The target is a DUF6984 domain-containing protein from Bacteroidota.

Target sequence: MAERREVREEELVLVKHLIQLGGENPSDFELPMMVDDYENAVMGSINFTEPEKSPYKGDIVQVVYRDVDRVPVVITLTKNENNEILDMDFWKKDFSKLQQYPKPEDVQIFNNNGLV

Starting nanobody, numbered sequentially rather than by an antibody scheme: QVQLVESGGGLVQAGGSLRLSCAVSGRTSSVRAMGWFRQAPGKEREFVAGISSDGIPSYVADSAKGRFTISRDNAKNSVYLQMDSLKPEDTALYYCAATYGRSLEAVAQEEGNDYWGQGTQVTVSS

Here is the predicted structure of the unmutated complex.
């Protein structure tokens, strides 16, 4: 069972940036100050809203950056059926530990074609 | 409630190919990520490949990298594992798994999956 913790400043800044990149307004979302890490997660994923309370509805945006070890990391911001931010999911291509959390200027919109 | 049904297993000669399918039914919009695991006789179940529900991020374990491809067809509510260049070591019972509210990182962990299929046998002869 994941333990809830206070959201980090770098996480909050990134979430707001991703909402804007997804074409939405950060002020339209009530961002929780407490988040959960995934069990045994090391890639940086966090859960803002308990999944059991309201199901996943869809993605707000997907972005990509390269970690300091040059491995691509895809980040997906999602929302639930109540239009609350559900999670910010990190996929580091080799599943290794995230080494450096991205700044907003490091990410760009992810296009599914061509990146594996 | 989500149900997972695997198909496409069978007997194949080494170097051959098989395509496994996992049909998903029930509350499919709640599934965040899906994956394939396998269990050879006398071994623990191990992660093979995973794909997010939106189909964009995917990962294939090192033992199958370059040989297996995971894909998703949302119109058919199905996830596929294309297995090429099969080896006798790939012989195992293959399970489809799915997770709510969690992502690709969670599906790669056996404990991170909420639903499992019954499994489909893959046997690779030399």
């Amino acid at each position: 069972m994941a333990e809830r913790r206070e959201v980090r400043e770098e996480e909050l800044v990134l979430v707001k940036h991703l909402i804007q990149l997804g074409g939405e307004n950060p002020s339209d979302f009530e961002l929780p100050m407490m988040v959960d890490d995934y069990e045994n997660a090391v890639m940086g994923s966090i859960n803002f809203t308990e999944p059991e309370k309201s199901p996943y509805k869809g993605d707000i945006v997907q972005v990509v950056y390269r970690d300091v070890d040059r491995v691509p990391v895809v980040i997906t911001l999602t929302k639930n059926e109540n239009n609350e931010i559900l999670d910010m999911d990190f996929w580091k291509k080799d599943f290794s530990k995230l080494q450096q959390y991205p700044k907003p200027e490091d990410v760009q919109i992810f296009n599914n074609n061509g990146l594996v | 409630q989500v149900q997972l049904v695997e198909s496409g297993g069978g007997l194949v000669q080494a170097g051959g190919s098989l395509r496994l399918s996992c049909a998903v039914s029930g509350r499919t919009s709640s599934v965040r990520a899906m994956g394939w695991f396998r269990q050879a006789p006398g071994k623990e179940r191990e992660f093979v490949a995973g794909i997010s529900s939106d189909g964009i991020p995917s990962y294939v374990a090192d033992s199958a990298k370059g040989r297996f491809t995971i894909s998703r067809d949302n119109a058919k509510n199905s996830v596929y594992l294309q297995m090429d260049s099969l080896k006798p070591e790939d012989t195992a019972l293959y399970y489809c798994a799915a997770t709510y509210g969690r992502s690709l990182e969670a599906v790669a962990q056996e404990e991170g999956n909420d639903y499992w299929g019954q499994g489909t046998q893959v046997t690779v002869s030399s």

All structures and effects on binding described here are computed predictions, not laboratory measurements.

The first step is S53N+Y59L, which probably binds far more loosely than the starting design. In the binder's CDR2, S53 only grazes target Y56, while Y59 rests against target D94 and F95. The variant cannot be placed reliably on the target, so its contacts are unknown. Losing an aromatic ring beside F95 is a plausible cost, though either replacement could be responsible. The starting sequence remains the working design.

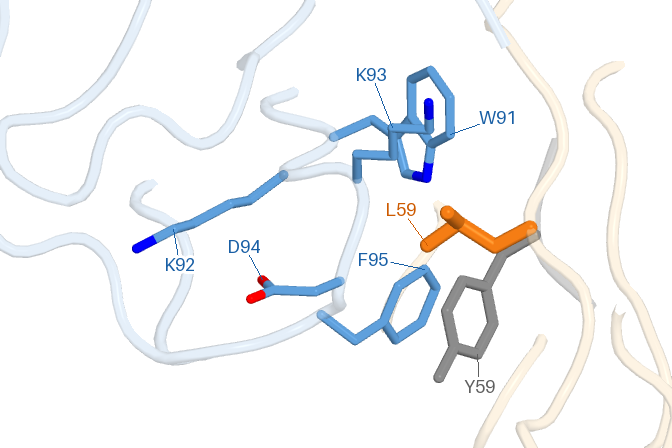
Y59L laid onto the earlier pose near target W91, D94 and F95, with the old side chain gray, the new one orange and target residues blue. Here and below, any dashes link polar atoms that lie close in one sampled model; the text counts only contacts that most of the models share.

Next comes R32Y+D54K, and predicted binding worsens. Binder R32, in CDR1, lies against target Y56 and forms a salt bridge with target D87. Binder D54, in CDR2, hydrogen-bonds to target Q62 but sits near the like-charged target D59. Lysine might ease that repulsion, yet the pair removes the side chains behind both the bridge and the hydrogen bond, and no dependable pose emerges. Neither replacement is kept.

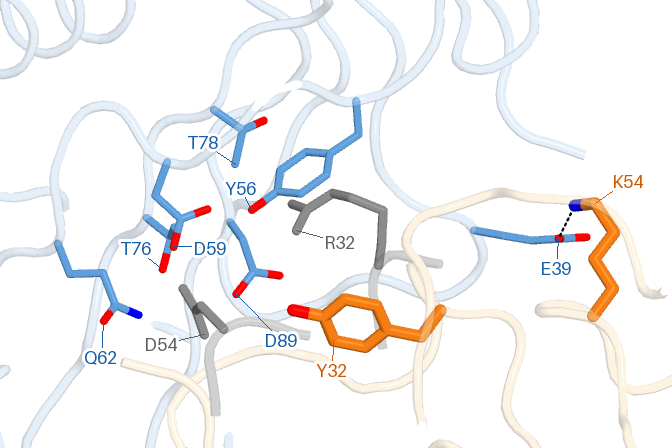
R32Y+D54K with target Y56, D59 and Q62.

Once P57L is introduced, the nanobody is predicted to become a tighter binder. Proline at this CDR2 position sits on target V74 and W91, and leucine keeps those contacts while also reaching target F110. The longer nonpolar side chain probably covers this hydrophobic patch more fully. P57L joins the working design.

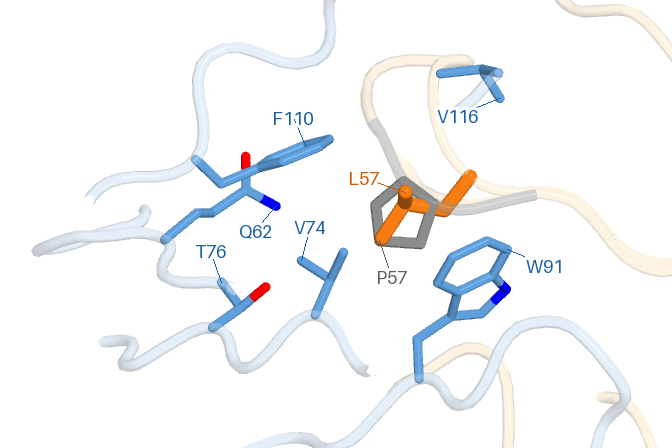
P57L beside target V74, W91 and F110.

In this step, L57T+S58T is expected to render the binder much less sticky toward the target. Beforehand, binder L57 covers target V74, W91 and F110, and its neighbor S58 makes a backbone hydrogen bond to W91. Afterward there is no trustworthy bound arrangement. Threonine is shorter and more polar than leucine, and adjacent β-branched residues may also reshape the CDR2 backbone. The pair is dropped.

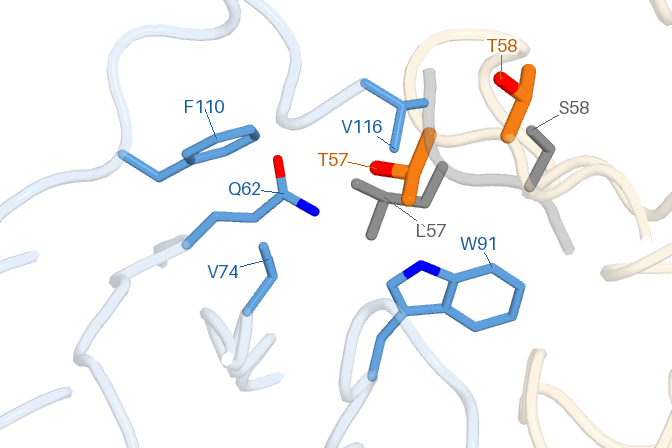
L57T+S58T near target V74, W91 and F110.

The binder bearing R32Q+G101R is predicted to stick about as well as the working design. Binder Q32 still touches target Y56 but cannot form the salt bridge to target D87. In CDR3, R101 leans on target Y38 and P51, where glycine made hardly any contact. Nearby, binder R102 moves from target Y38 and E52 to target Y56 and a salt bridge with D59. Gains and losses may cancel, and the working design is unchanged.

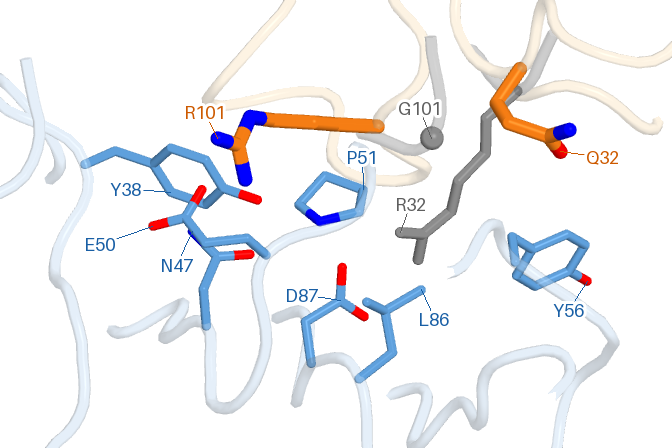
R32Q+G101R among target Y38, P51, Y56 and D87.

Against the working design, G101R+R102Y likely wins on binding by a wide margin. Binder R101 lies along target P51 and E52 and takes over the salt bridge to E52 from R102, while Y102 keeps that position's contact with target Y38. Binder Y100 loses its packing against target P55. The loop appears to benefit from dividing charge pairing and ring packing between neighbors, although neither replacement is tested alone. Both are carried forward.

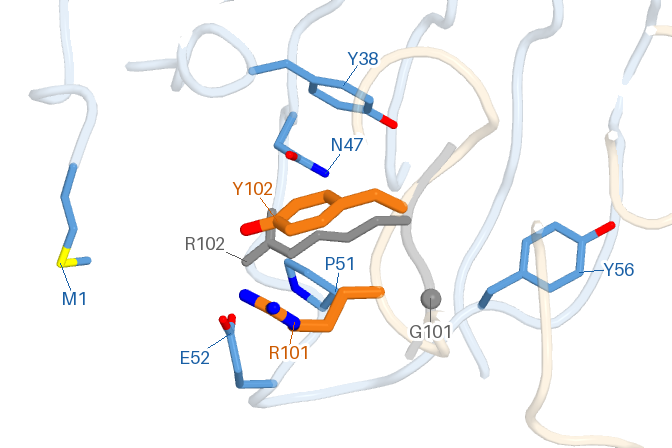
G101R+R102Y with target Y38, P51 and E52.

R32Q now comes by itself, and probably binds far more loosely than the working design. Binder R32 had been resting on target Y56 and pairing with target D87, and with neutral glutamine the nanobody has no well-defined placement. Because this is a single replacement, the loss can be assigned to position 32, and it suggests that this version of the interface depends on the salt bridge. R32 stays.

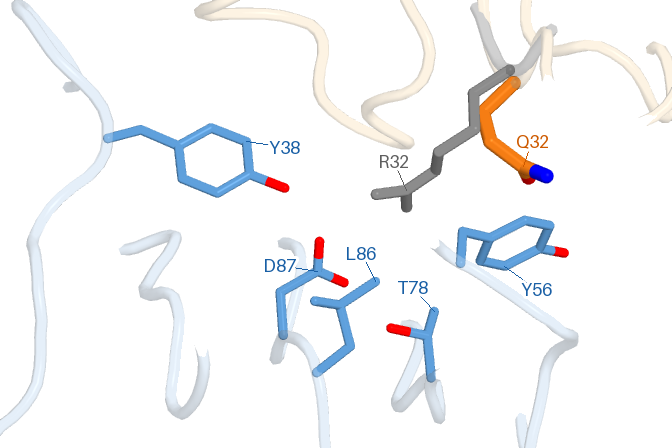
R32Q laid onto the earlier pose near target Y56, L86 and D87.

The next replacement is S52T, and modelled binding worsens. Neither serine nor threonine at this CDR2 position touches the target consistently, yet the pose moves. Binder S58 loses its backbone hydrogen bond to target W91, binder Y59 trades target D94 for W91, and binder R101 leaves target P51. New contacts, such as binder I56 on target Q62, apparently do not compensate. The extra methyl group may act indirectly through loop shape. It is not kept.

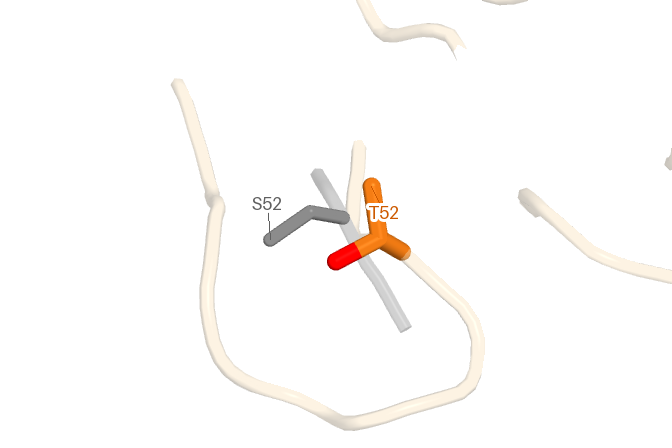
S52T, with no target residue close enough to be drawn.

Once S53F+E105M is introduced, the nanobody is expected to become a much weaker binder. In CDR3, E105 hydrogen-bonds to target S45 and the backbone of target V42 and M43. Methionine settles against target E39, M43 and F95, but offers no carboxylate for those bonds. Binder F53 finds no lasting contact, the pose shifts, and binder R101 loses its bridge to target E52. The missing hydrogen bonds are a likely cause, though not an isolated one, and both replacements are discarded.

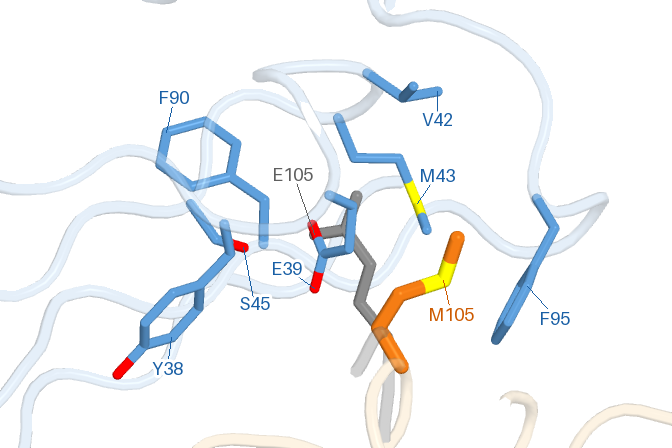
E105M near target E39, V42, M43, S45 and F95.

Here Y100L renders the binder far less sticky in the prediction. Tyrosine at this CDR3 position only brushes target P51, E52, P55 and Y56, and leucine brushes Y56 alone, so the local contacts explain little. Elsewhere, despite some gains, binder L57 leaves target F110, binder S58 loses its bond to target W91, and binder L104 comes off target F95. Position 100 may influence how the rest of the interface is seated. The working design retains Y100.

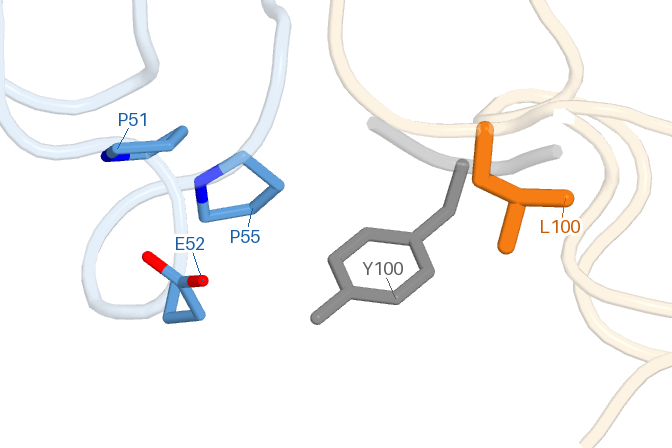
Y100L beside target P51, E52 and P55.

The binder bearing R101L is predicted to stick far worse than the working design. Leucine still meets target P51, but it gives up the salt bridge to target E52 and puts a nonpolar group against target D87. The pose moves, costing binder L57 its contact with target F110 and binder S103 its backbone hydrogen bond to target Y38. This acidic neighborhood seems to need positive charge as well as bulk, and R101 is retained.

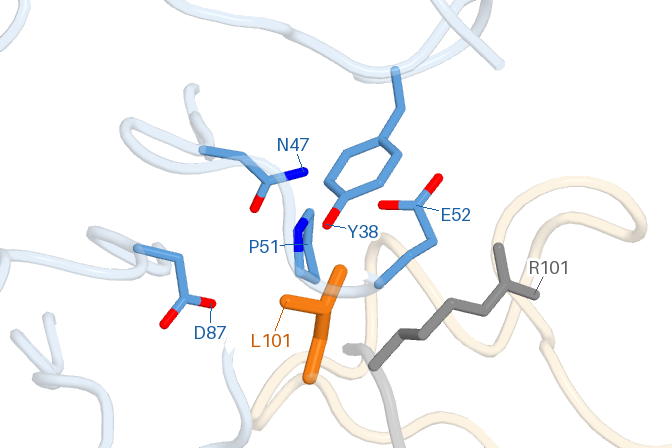
R101L among target P51, E52 and D87.

Against the working design, R32Q+Y100R likely wins on binding. Binder R100 packs against target P51 and E52 and forms a salt bridge with E52, where tyrosine made only glancing contact. Binder Q32 keeps target Y56 but releases target D87. In the shifted pose, binder R101 pairs with D87 instead, also touching target N47 and hydrogen-bonding to the backbone of target T49. The binder's framework residue F47 reaches target F95, while L57 slips off target F110. The handover of D87 may explain why R32Q, so costly alone, is tolerated here. Both replacements enter the working design.

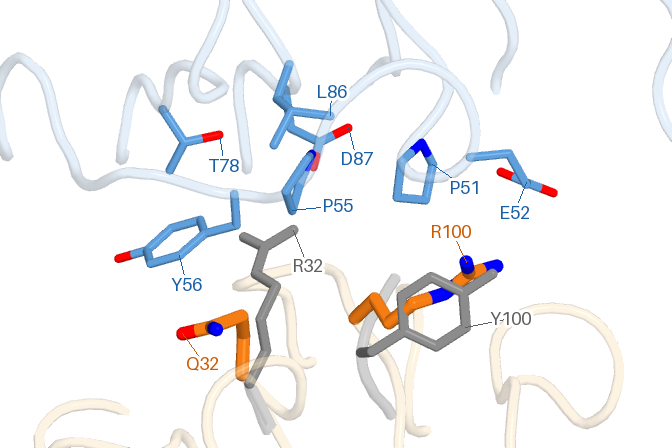
R32Q+Y100R with target P51, E52, Y56 and D87.

Y102R+G112L follows, and probably binds far more loosely than the working design. In the current pose, binder Y102 hydrogen-bonds to target Q62 and rests on target T76. Arginine instead contacts target Y56 and T78 and bridges to target D59, while L112, also in CDR3, settles on target Y38. These look like gains, but binder F47, R100 and R101 lose their packing against target F95, P51 and N47, respectively. A new salt bridge may not repay that disruption. The pair is set aside.

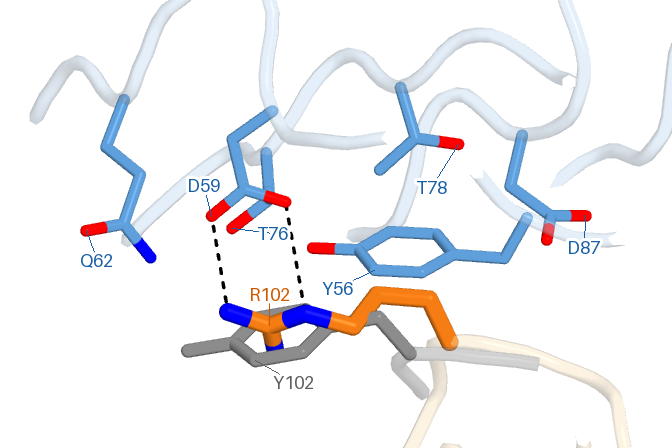
Y102R near target Y56, D59, Q62 and T76.

With Y59H+Y102L, predicted binding worsens sharply. Binder H59 holds on to target F95 but not D94. Binder L102 touches target T76, T78 and D89, but has no hydroxyl to bond with target Q62. Again binder F47 leaves target F95, binder R100 leaves target P51, and binder D54 comes close to the like-charged target D59. These shared changes suggest that Y102 helps set the pose, although H59 may contribute too. Both tyrosines stay.

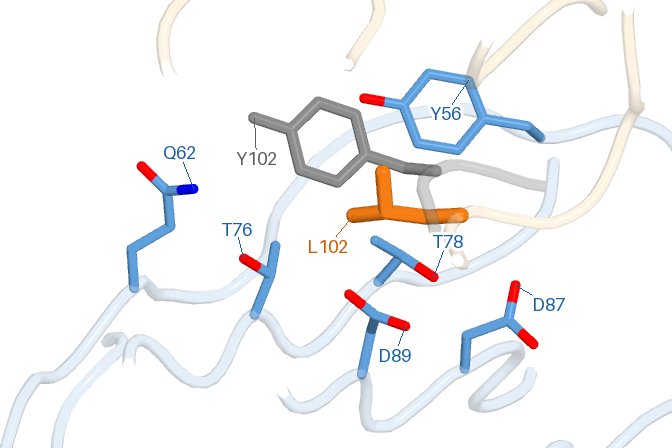
Y102L beside target Q62, T76, T78 and D89.

Once S58T+Y59W is introduced, the nanobody is modelled as a far weaker binder. This part of CDR2 normally supplies the backbone hydrogen bond to target W91 and the packing against target D94 and F95. The variant's placement is too uncertain to read contacts from. Added branching and a larger ring may crowd a close fit, but their effects cannot be separated. Neither is adopted.

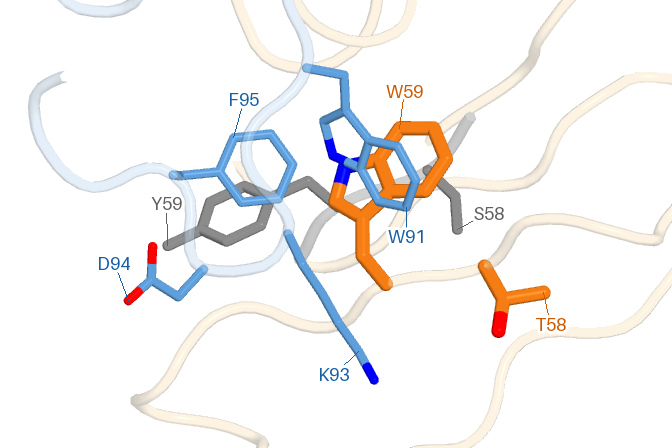
S58T+Y59W with target W91, D94 and F95.

In this step, L57F+A106Y is predicted to leave the binder much less sticky. Binder L57 had been sitting on target V74 and W91, and A106, in CDR3, on target Y38. Both replacements bring larger, rigid rings to sites already in contact, and no convincing complex results. Overpacking at either site is a reasonable guess. The working design stands.

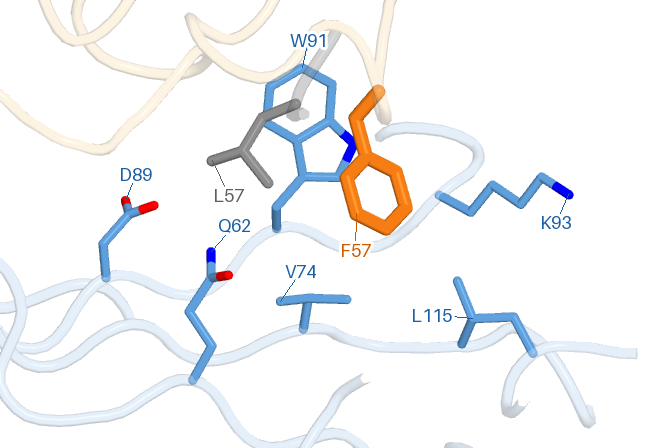
L57F near target Q62, V74 and W91.

The binder bearing S103D+Q109W is expected to stick far worse than the working design. In CDR3, S103 hydrogen-bonds to target D89, and Q109 lies against target Y38 and N40. Aspartate would put one negative charge beside another, and tryptophan may be too large for its site. Both explanations are tentative, since the variant has no reliable pose. It is not carried forward.

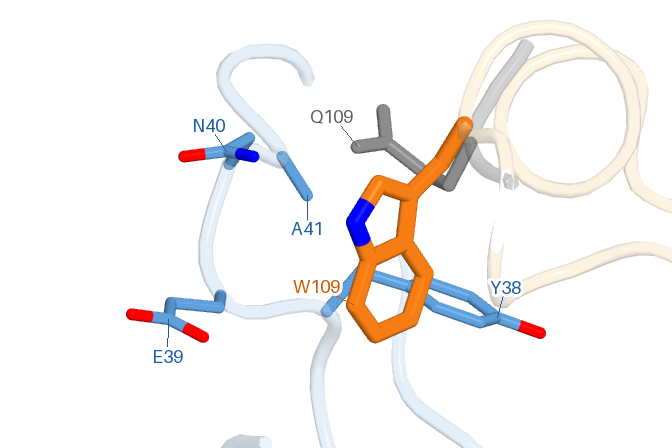
Q109W laid onto the earlier pose near target Y38, E39, N40 and A41.

The best design overall is R32Q+P57L+Y100R+G101R+R102Y. It is predicted to bind far better than the starting nanobody, and its interface is modelled with confidence.

Final sequence: QVQLVESGGGLVQAGGSLRLSCAVSGRTSSVQAMGWFRQAPGKEREFVAGISSDGILSYVADSAKGRFTISRDNAKNSVYLQMDSLKPEDTALYYCAATRRYSLEAVAQEEGNDYWGQGTQVTVSS

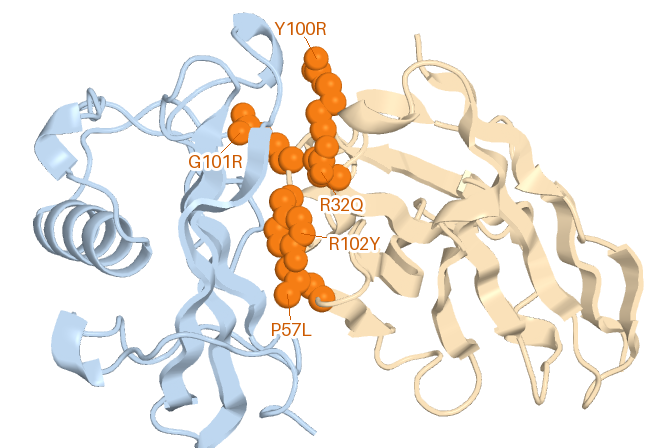
The whole final complex, with the target pale blue, the binder pale orange and the side chains that differ from the start as orange spheres.

The predictions favor a binder that brings positive charge to target E52 and D87, here through CDR3 arginines at 100 and 101. Leucine at either position is costly. Glutamine at binder position 32 is tolerated only in variants where another arginine finds a new acidic partner. Further along CDR3, the favored design has Y102 bonding to target Q62, a small hydroxyl side chain at 103 for target D89, and a carboxylate at 105 for the target backbone from V42 to S45, although the evidence for these comes from paired replacements.

On the hydrophobic surface formed by target V74, W91 and F95, the predictions favor leucine over proline at binder position 57, with S58 and Y59 left in place and binder F47, L104 and A108 completing the packing. They argue against threonine at binder position 52 and, less directly, against threonine at 57 or 58, an acid facing target D89, and larger rings at 57, 59, 106 or 109. Extra contacts are not enough to improve predicted binding when a replacement also unseats the ones that hold the loops on the target.